Researcher: The target is a putative LOV domain-containing protein from land plants, with this sequence: MISLTRIQQSFVLSDPNLPDMPIVYASDLFCDLTGYSREEVVGRNCRFLQGPDTDPEDVQKIREAVKEEQACTVKILNYRKDKTPFYNYLQVSPVRNCGGKVAFYVGVQLEMGEVDTDTSQETGMSAHAKQLGTVGLVRVAVRSLQGSGLRRTLKRTV

The starting design is a 91-residue minibinder: MSIEEIALQAYEEFEGTIFKSKEEALKFAEKYKPYFLEFVKKLKKDPSKVNKFSAIWFYYIFWELLEIYGLEDEEVEKELALLLKYIEENF

Here is the predicted structure of the unmutated complex.
């Protein structure tokens, strides 16, 4: 059984079936990357990472992908808790339940430098493949919990 | 193309595809099933020689084809159980 807590990558799960699509799970590496504690992020929409210089077109790409229930990749400017900016090579992908409906969106983060490309063509598919590998791991972990009621498990700890 | 490159290609194609009918999903399954089975044969022969992410990608693709898109294939079901066991042991 692959557990969400064993996945050593920066990611969050957001629930589109709750008002404003709040984060319901954040990995330890997400908290390390952003400087926020898990308690500070759970219940909030990921937009809190955006700031004054975040490009509205990048925000719109994410919004459209979620509306269309599609995956997207975007290099978006985010801000840590201490207000320092960082470029987030963000993969957003739907995680579907056994009925085919979107149960969660997974957001996988990778900090990149400002001059890095939106795709890692010079390294081939390695950055993109890494992000898709993490999405795959999360999907398998969520599938393993569907028989035991993932939302019921999360609710028990609230 | 290597089986590992094909697994990534299949996963990217699966991510980018909205199947408009069950027939489209089954054609996708027919396209990639031989490679899925080849991967599983390699895994059975020597688990240390296969790419762990390829296992994840093939598992998720064919799991969804069975569970969501109505693929009915006992051979795929059997090999998916073996892939799941591998994934549980290696991640």
């Amino acid at each position: 059984m692959i557990s969400l807590t064993r996945i050593q990558q920066s990611f969050v799960l957001s629930d589109p079936n709750l008002p404003d699509m709040p984060i319901v799970y954040a990995s330890d590496l997400f908290c390390d990357l952003t400087g926020y504690s898990r308690e500070e992020v759970v219940g909030r929409n990921c937009r809190f990472l955006q700031g004054p210089d975040t490009d509205p077109e990048d925000v719109q790409k994410i919004r459209e992908a979620v509306k269309e229930e599609q995956a997207c990749t975007v290099k978006i400017l985010n801000y840590r808790k201490d207000k320092t900016p960082f470029y987030n090579y963000l993969q957003v992908s739907p995680v579907r339940n056994c009925g085919g409906k979107v149960a969660f969106y997974v957001g996988v983060q990778l900090e990149m430098g400002e001059v890095d490309t939106d795709t890692s063509q010079e390294t081939g598919m390695s950055a993109h493949a890494k992000q898709l590998g993490t999405v795959g791991l999360v999907r398998v972990a969520v599938r393993s919990l569907q028989g035991s009621g993932l939302r019921r498990t999360l609710k028990r700890t609230v | 193309m290597s089986i590992e490159e094909i697994a990534l290609q299949a996963y990217e194609e699966f991510e980018g595809t909205i199947f408009k009918s069950k027939e489209e999903a089954l054609k996708f399954a027919e396209k990639y099933k031989p490679y899925f089975l080849e991967f599983v044969k390699k895994l059975k022969k020597d688990p240390s020689k296969v790419n762990k992410f390829s296992a994840i990608w093939f598992y998720y693709i064919f799991w969804e084809l069975l569970e969501i898109y109505g693929l009915e294939d006992e051979e795929v079901e059997k090999e998916l159980a073996l892939l799941l066991k591998y994934i549980e042991e290696n991640f």

How does it sit?

Modeller: Every structure and change in binding here is computed, not measured. The binder's third helix lays Phe53, Ile56, Trp57, Tyr59, Tyr60 and Trp63 along the target's helical stretch from Gly133 to Arg143. Its first helix meets target His128, Leu132 and Arg139, and its C-terminal end rests against the target's N-terminus.

Researcher: Binder Leu8, in the first helix, grazes target Met125, Ala129 and Leu132. Does Leu8→Met give the target a stronger partner?

Modeller: No, an equivalent one is predicted, so the start remains the current lead. Methionine rests on target His128 and Ala129, apparently a fair exchange of hydrophobic side chains.

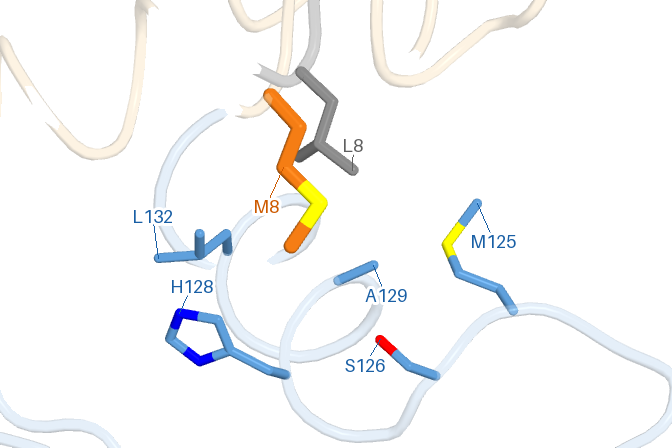
Leu8→Met near target His128 and Ala129, with the old side chain gray, the new one orange and target residues blue. Here and below, any dashes link polar atoms that lie close in one sampled model; the text follows the consensus of the predictions, so the two can differ.

Researcher: Binder Phe53, in the third helix, lies against target Gly133. Is Phe53→Ile likely to make the binder stickier?

Modeller: No, predicted binding is about unchanged, and Phe53 stays. The binder shifts, bringing isoleucine against target Met125 and its Trp63 against target Leu150, which may offset losing the ring.

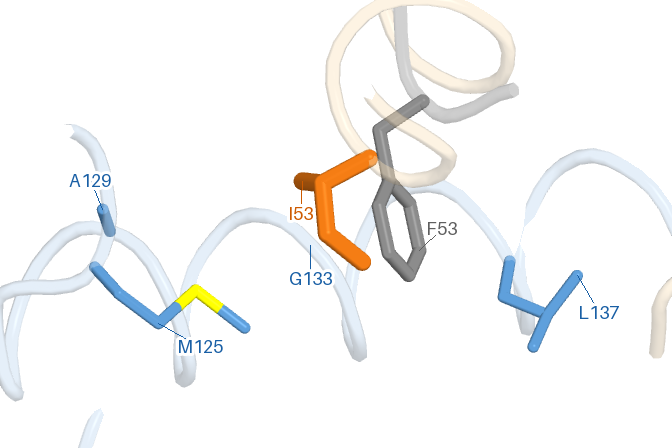
Phe53→Ile near target Met125, Gly133 and Leu137.

Researcher: Tyr11, in the binder's first helix, touches target Leu132 and hydrogen-bonds to target Arg139. Does Tyr11→Phe improve affinity?

Modeller: No, computed affinity is steady, so the edit is set aside. The ring still meets target Leu132, and binder Trp57 picks up target Met125. The lost hydrogen bond seems dispensable.

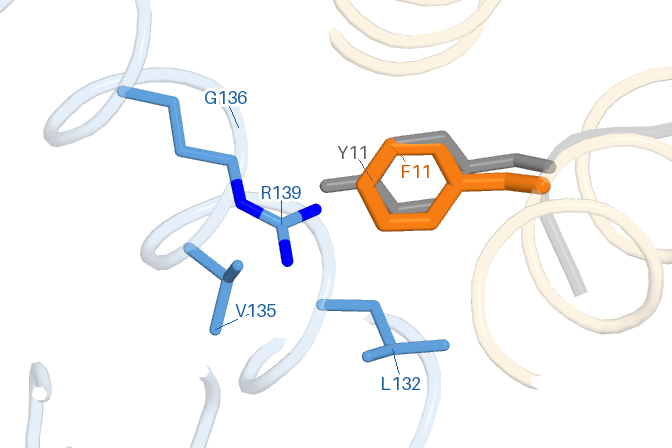
Tyr11→Phe near target Leu132 and Arg139.

Researcher: Binder Tyr60, in the third helix, leans on target Arg139. Would you keep Tyr60→Trp or drop it?

Modeller: Either way, predicted binding hardly shifts, and the current lead stands. Tryptophan's placement is uncertain, so its contacts offer no explanation.

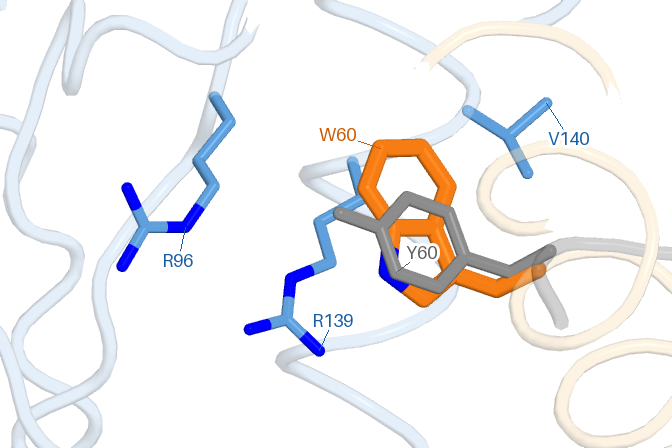
Tyr60→Trp near target Arg96, Arg139 and Val140.

Researcher: Ile18, in a binder loop, contacts target Gln70. Does Ile18→Lys give better affinity than the current lead has?

Modeller: Yes, better predicted affinity, and this becomes the current lead. Lysine only brushes target Glu68 and Gln70, while binder Trp57 gains target Met125. A positive charge plausibly suits the target's acidic Glu68 and Glu69.

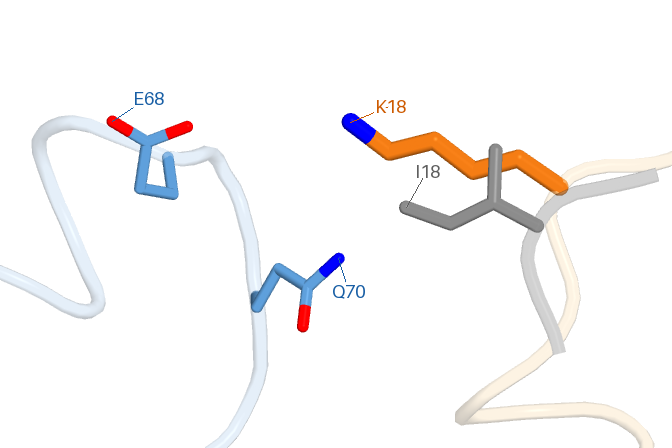
Ile18→Lys near target Glu68 and Gln70.

Researcher: Binder Tyr59, in the third helix, sits on target Val140. Does Tyr59→Ile make a stronger partner?

Modeller: No, a weaker one is predicted. Isoleucine still meets target Val140, as binder Trp63 now does, but binder Glu64 loses its packing against target Arg143. The shorter, branched side chain may seat the helix less well.

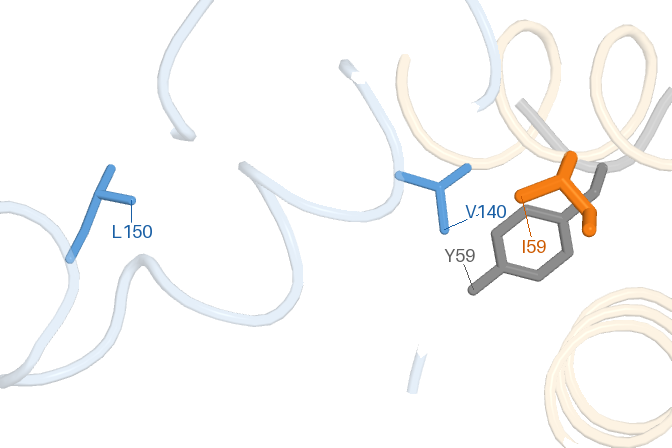
Tyr59→Ile near target Val140 and Leu150.

Researcher: Glu12, in the binder's first helix, hydrogen-bonds to target His128 and touches target Leu132. Is Glu12→Ile likely to be stickier?

Modeller: No, it is modelled as about the same, so Glu12 stays. Isoleucine keeps target Leu132 without the hydrogen bond, and binder Glu64 loses its salt bridge to target Arg143. Packing may matter more here than the hydrogen bond.

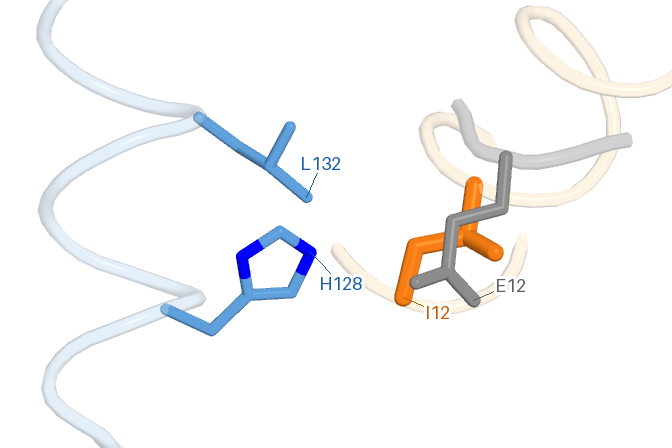
Glu12→Ile near target His128 and Leu132.

Researcher: Binder Ile56, in the third helix, covers target Gly136 and Leu137. Does Ile56→Val improve affinity?

Modeller: Yes, predicted affinity improves, and Val56 joins Lys18 in the current lead. Valine covers the same two residues, so the contacts don't explain the gain. Perhaps a smaller side chain fits more easily against the backbone at the target's glycine.

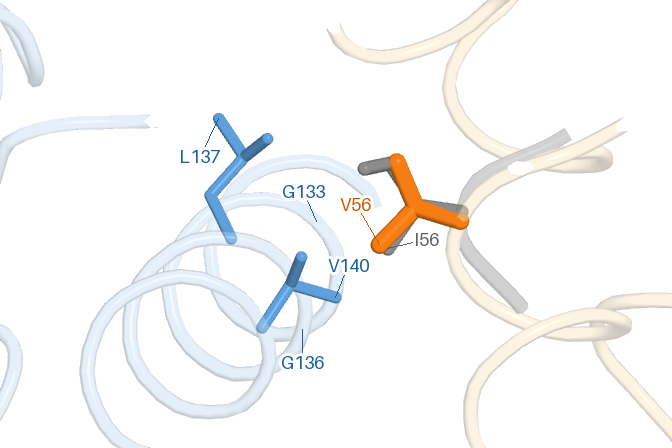
Ile56→Val near target Gly136 and Leu137.

Researcher: Glu15, in the binder's first helix, touches target Ala71, hydrogen-bonds to target Ser93 and forms a salt bridge with target Arg139. Would you keep Glu15→Tyr?

Modeller: Drop it; predicted binding suffers badly. Tyrosine cannot be placed reliably, but a bulky neutral ring would forfeit the salt bridge, which probably contributes.

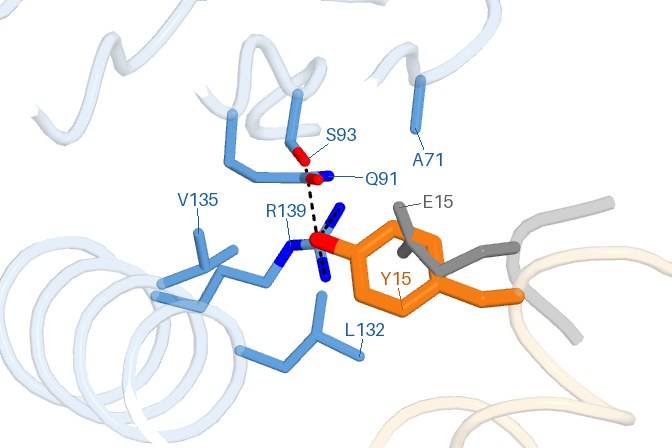
Glu15→Tyr near target Ala71, Ser93 and Arg139.

Researcher: Binder Glu88, in the fourth helix, rests on target Met1 and hydrogen-bonds to its backbone. Does Glu88→Pro give better affinity?

Modeller: No, poorer affinity is expected. The contacts with target Met1 give way to a backbone hydrogen bond with target Arg6, and binder Leu8 gains target Ala129. Proline may also strain the helix.

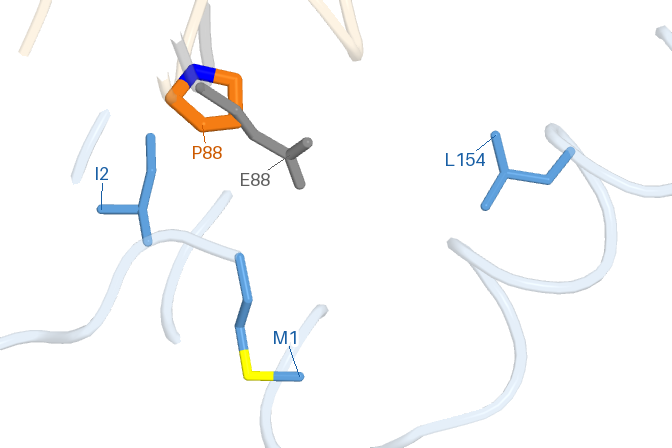
Glu88→Pro near target Met1 and Ile2.

Researcher: This step returns to binder Tyr59, on target Val140. Does Tyr59→Phe make a stronger partner?

Modeller: No, a weaker one, by prediction. Phenylalanine meets target Val140 and Leu150 as the binder shifts. Binder Glu67 gains a salt bridge to target Arg143, but binder Phe53 loses target Leu137, and binder Trp63 trades target Cys98 for Val140. Both replacements lack tyrosine's hydroxyl, so it may matter, though no contact shows how.

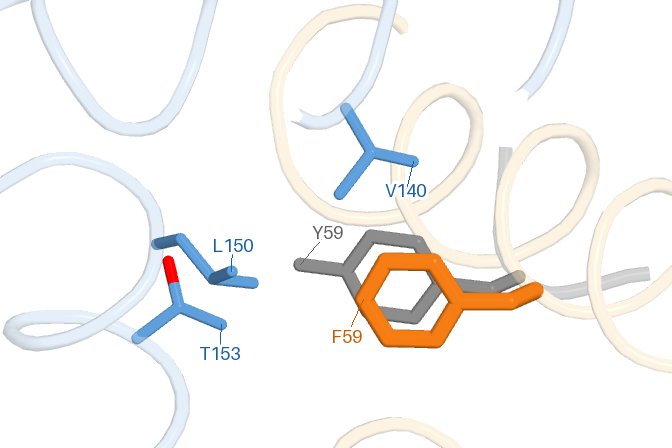
Tyr59→Phe near target Val140, Leu150 and Thr153.

Researcher: Binder Glu12 still engages target His128 and Leu132. Is Glu12→Asn likely to make the binder stickier?

Modeller: No, it is predicted to be less sticky. Asparagine loses the hydrogen bond and scarcely reaches target Leu132. Since isoleucine kept that packing and was tolerated, losing it is the likelier cost.

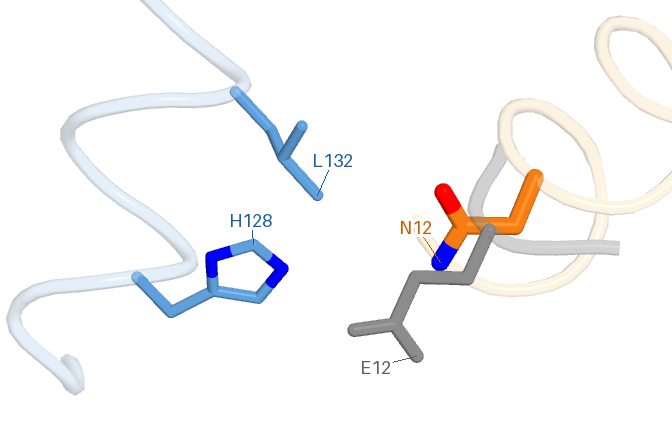
Glu12→Asn near target His128 and Leu132.

Researcher: Binder Phe53 now spans target Met125, Gly133 and Leu137. Does Phe53→Met improve affinity?

Modeller: No, computed affinity drops sharply. Methionine touches the same three residues, so local contacts don't explain it. Farther off, hydrogen bonds vanish between binder Glu12 and target His128, and between binder Lys18 and the backbone of target Glu68. A flexible side chain may brace the interface poorly.

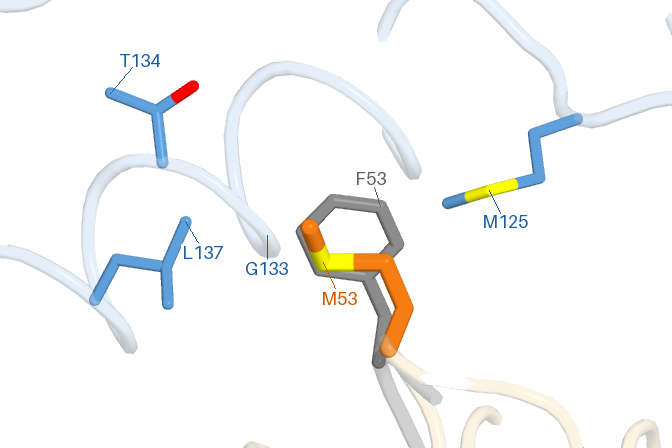
Phe53→Met near target Met125, Gly133 and Leu137.

Researcher: Binder Leu8 lightly contacts target Ala129 and Leu132. Would you keep Leu8→Ser or drop it?

Modeller: Drop it; modelled binding suffers greatly, although where serine sits is unclear. With methionine tolerated, hydrophobic bulk may matter more here than the light contacts suggest.

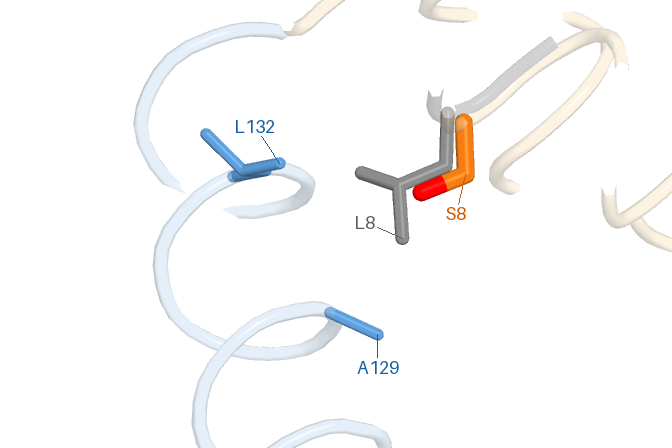
Leu8→Ser near target Ala129 and Leu132.

Researcher: At that same leucine, skimming target Ala129 and Leu132, does Leu8→Glu give better affinity?

Modeller: No, far poorer predicted affinity. Glutamate does reach target Ala129, while binder Trp63 loses target Cys98. Reach alone seems insufficient, and the position probably needs a nonpolar side chain.

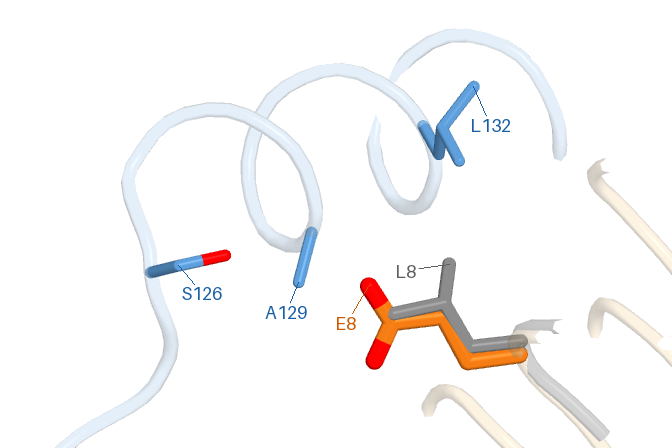
Leu8→Glu near target Ser126, Ala129 and Leu132.

Researcher: Back at binder Phe53, against target Met125, Gly133 and Leu137, does Phe53→Glu make a stronger partner?

Modeller: No, a much weaker one is predicted. Glutamate keeps target Met125 and Gly133 but not Leu137, and binder Glu15 loses target Ala71. A charge is probably costly on this nonpolar patch.

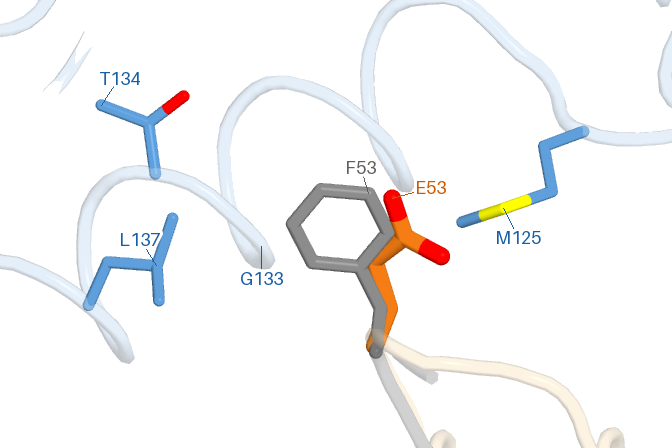
Phe53→Glu near target Met125, Gly133 and Leu137.

Researcher: Binder Tyr60 still leans on target Arg139. Is Tyr60→Asp likely to make the binder stickier?

Modeller: Yes, far stickier by prediction, and it becomes the current lead. Aspartate stays against target Arg139 and forms salt bridges with both it and target Arg143. Binder Glu67 gains a salt bridge to target Arg152 and binder Leu8 settles on target Ala129, though binder Glu12 releases target His128 and Leu132. Charge pairing, which neither tyrosine nor tryptophan offers, is the likely reason.

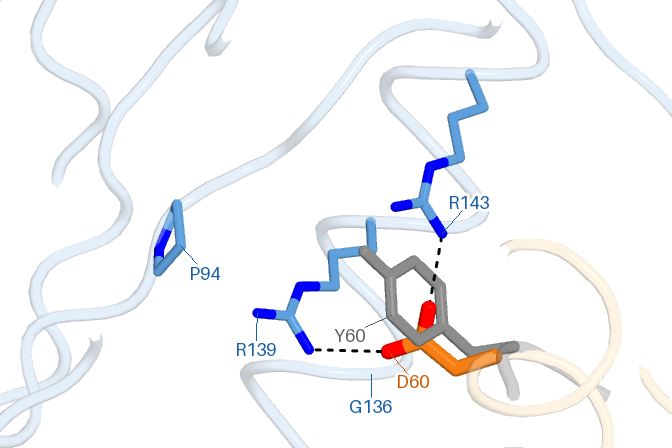
Tyr60→Asp near target Arg139 and Arg143.

Researcher: Which design is best overall?

Modeller: Ile18→Lys + Ile56→Val + Tyr60→Asp, predicted to bind far better than the start, with a confidently modelled interface. Its sequence is: MSIEEIALQAYEEFEGTKFKSKEEALKFAEKYKPYFLEFVKKLKKDPSKVNKFSAVWFYDIFWELLEIYGLEDEEVEKELALLLKYIEENF

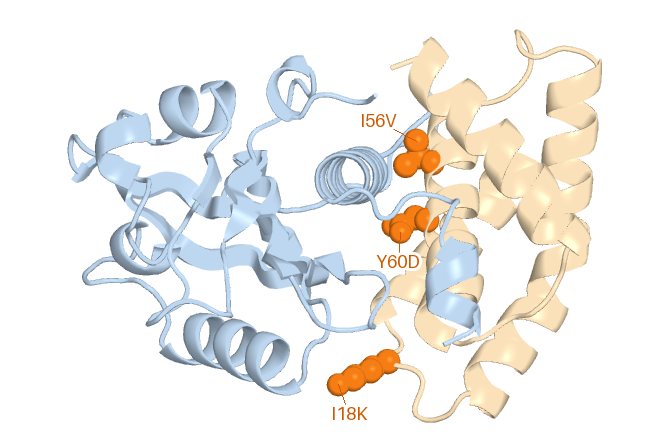
The final complex, with the target pale blue, the binder pale orange and binder Lys18, Val56 and Asp60 as orange spheres.

Researcher: What does this target want from a binder?

Modeller: The predictions favor complementary charges around a snug nonpolar center. Acidic binder Glu15, Asp60 and Glu64 meet the target's Arg139 and Arg143 pair, while binder Lys18 ends up in a salt bridge with target Glu69. In the center, they favor the binder's small Val56 over target Gly136, flanked by binder Phe53, Trp57 and Tyr59, although Trp57 was never varied. Binder position 8 suits leucine or methionine, and position 11 takes tyrosine or phenylalanine.

On the binder, the predictions argue against serine or glutamate at 8, asparagine at 12, tyrosine at 15, methionine or glutamate at 53, isoleucine or phenylalanine at 59, and proline at 88.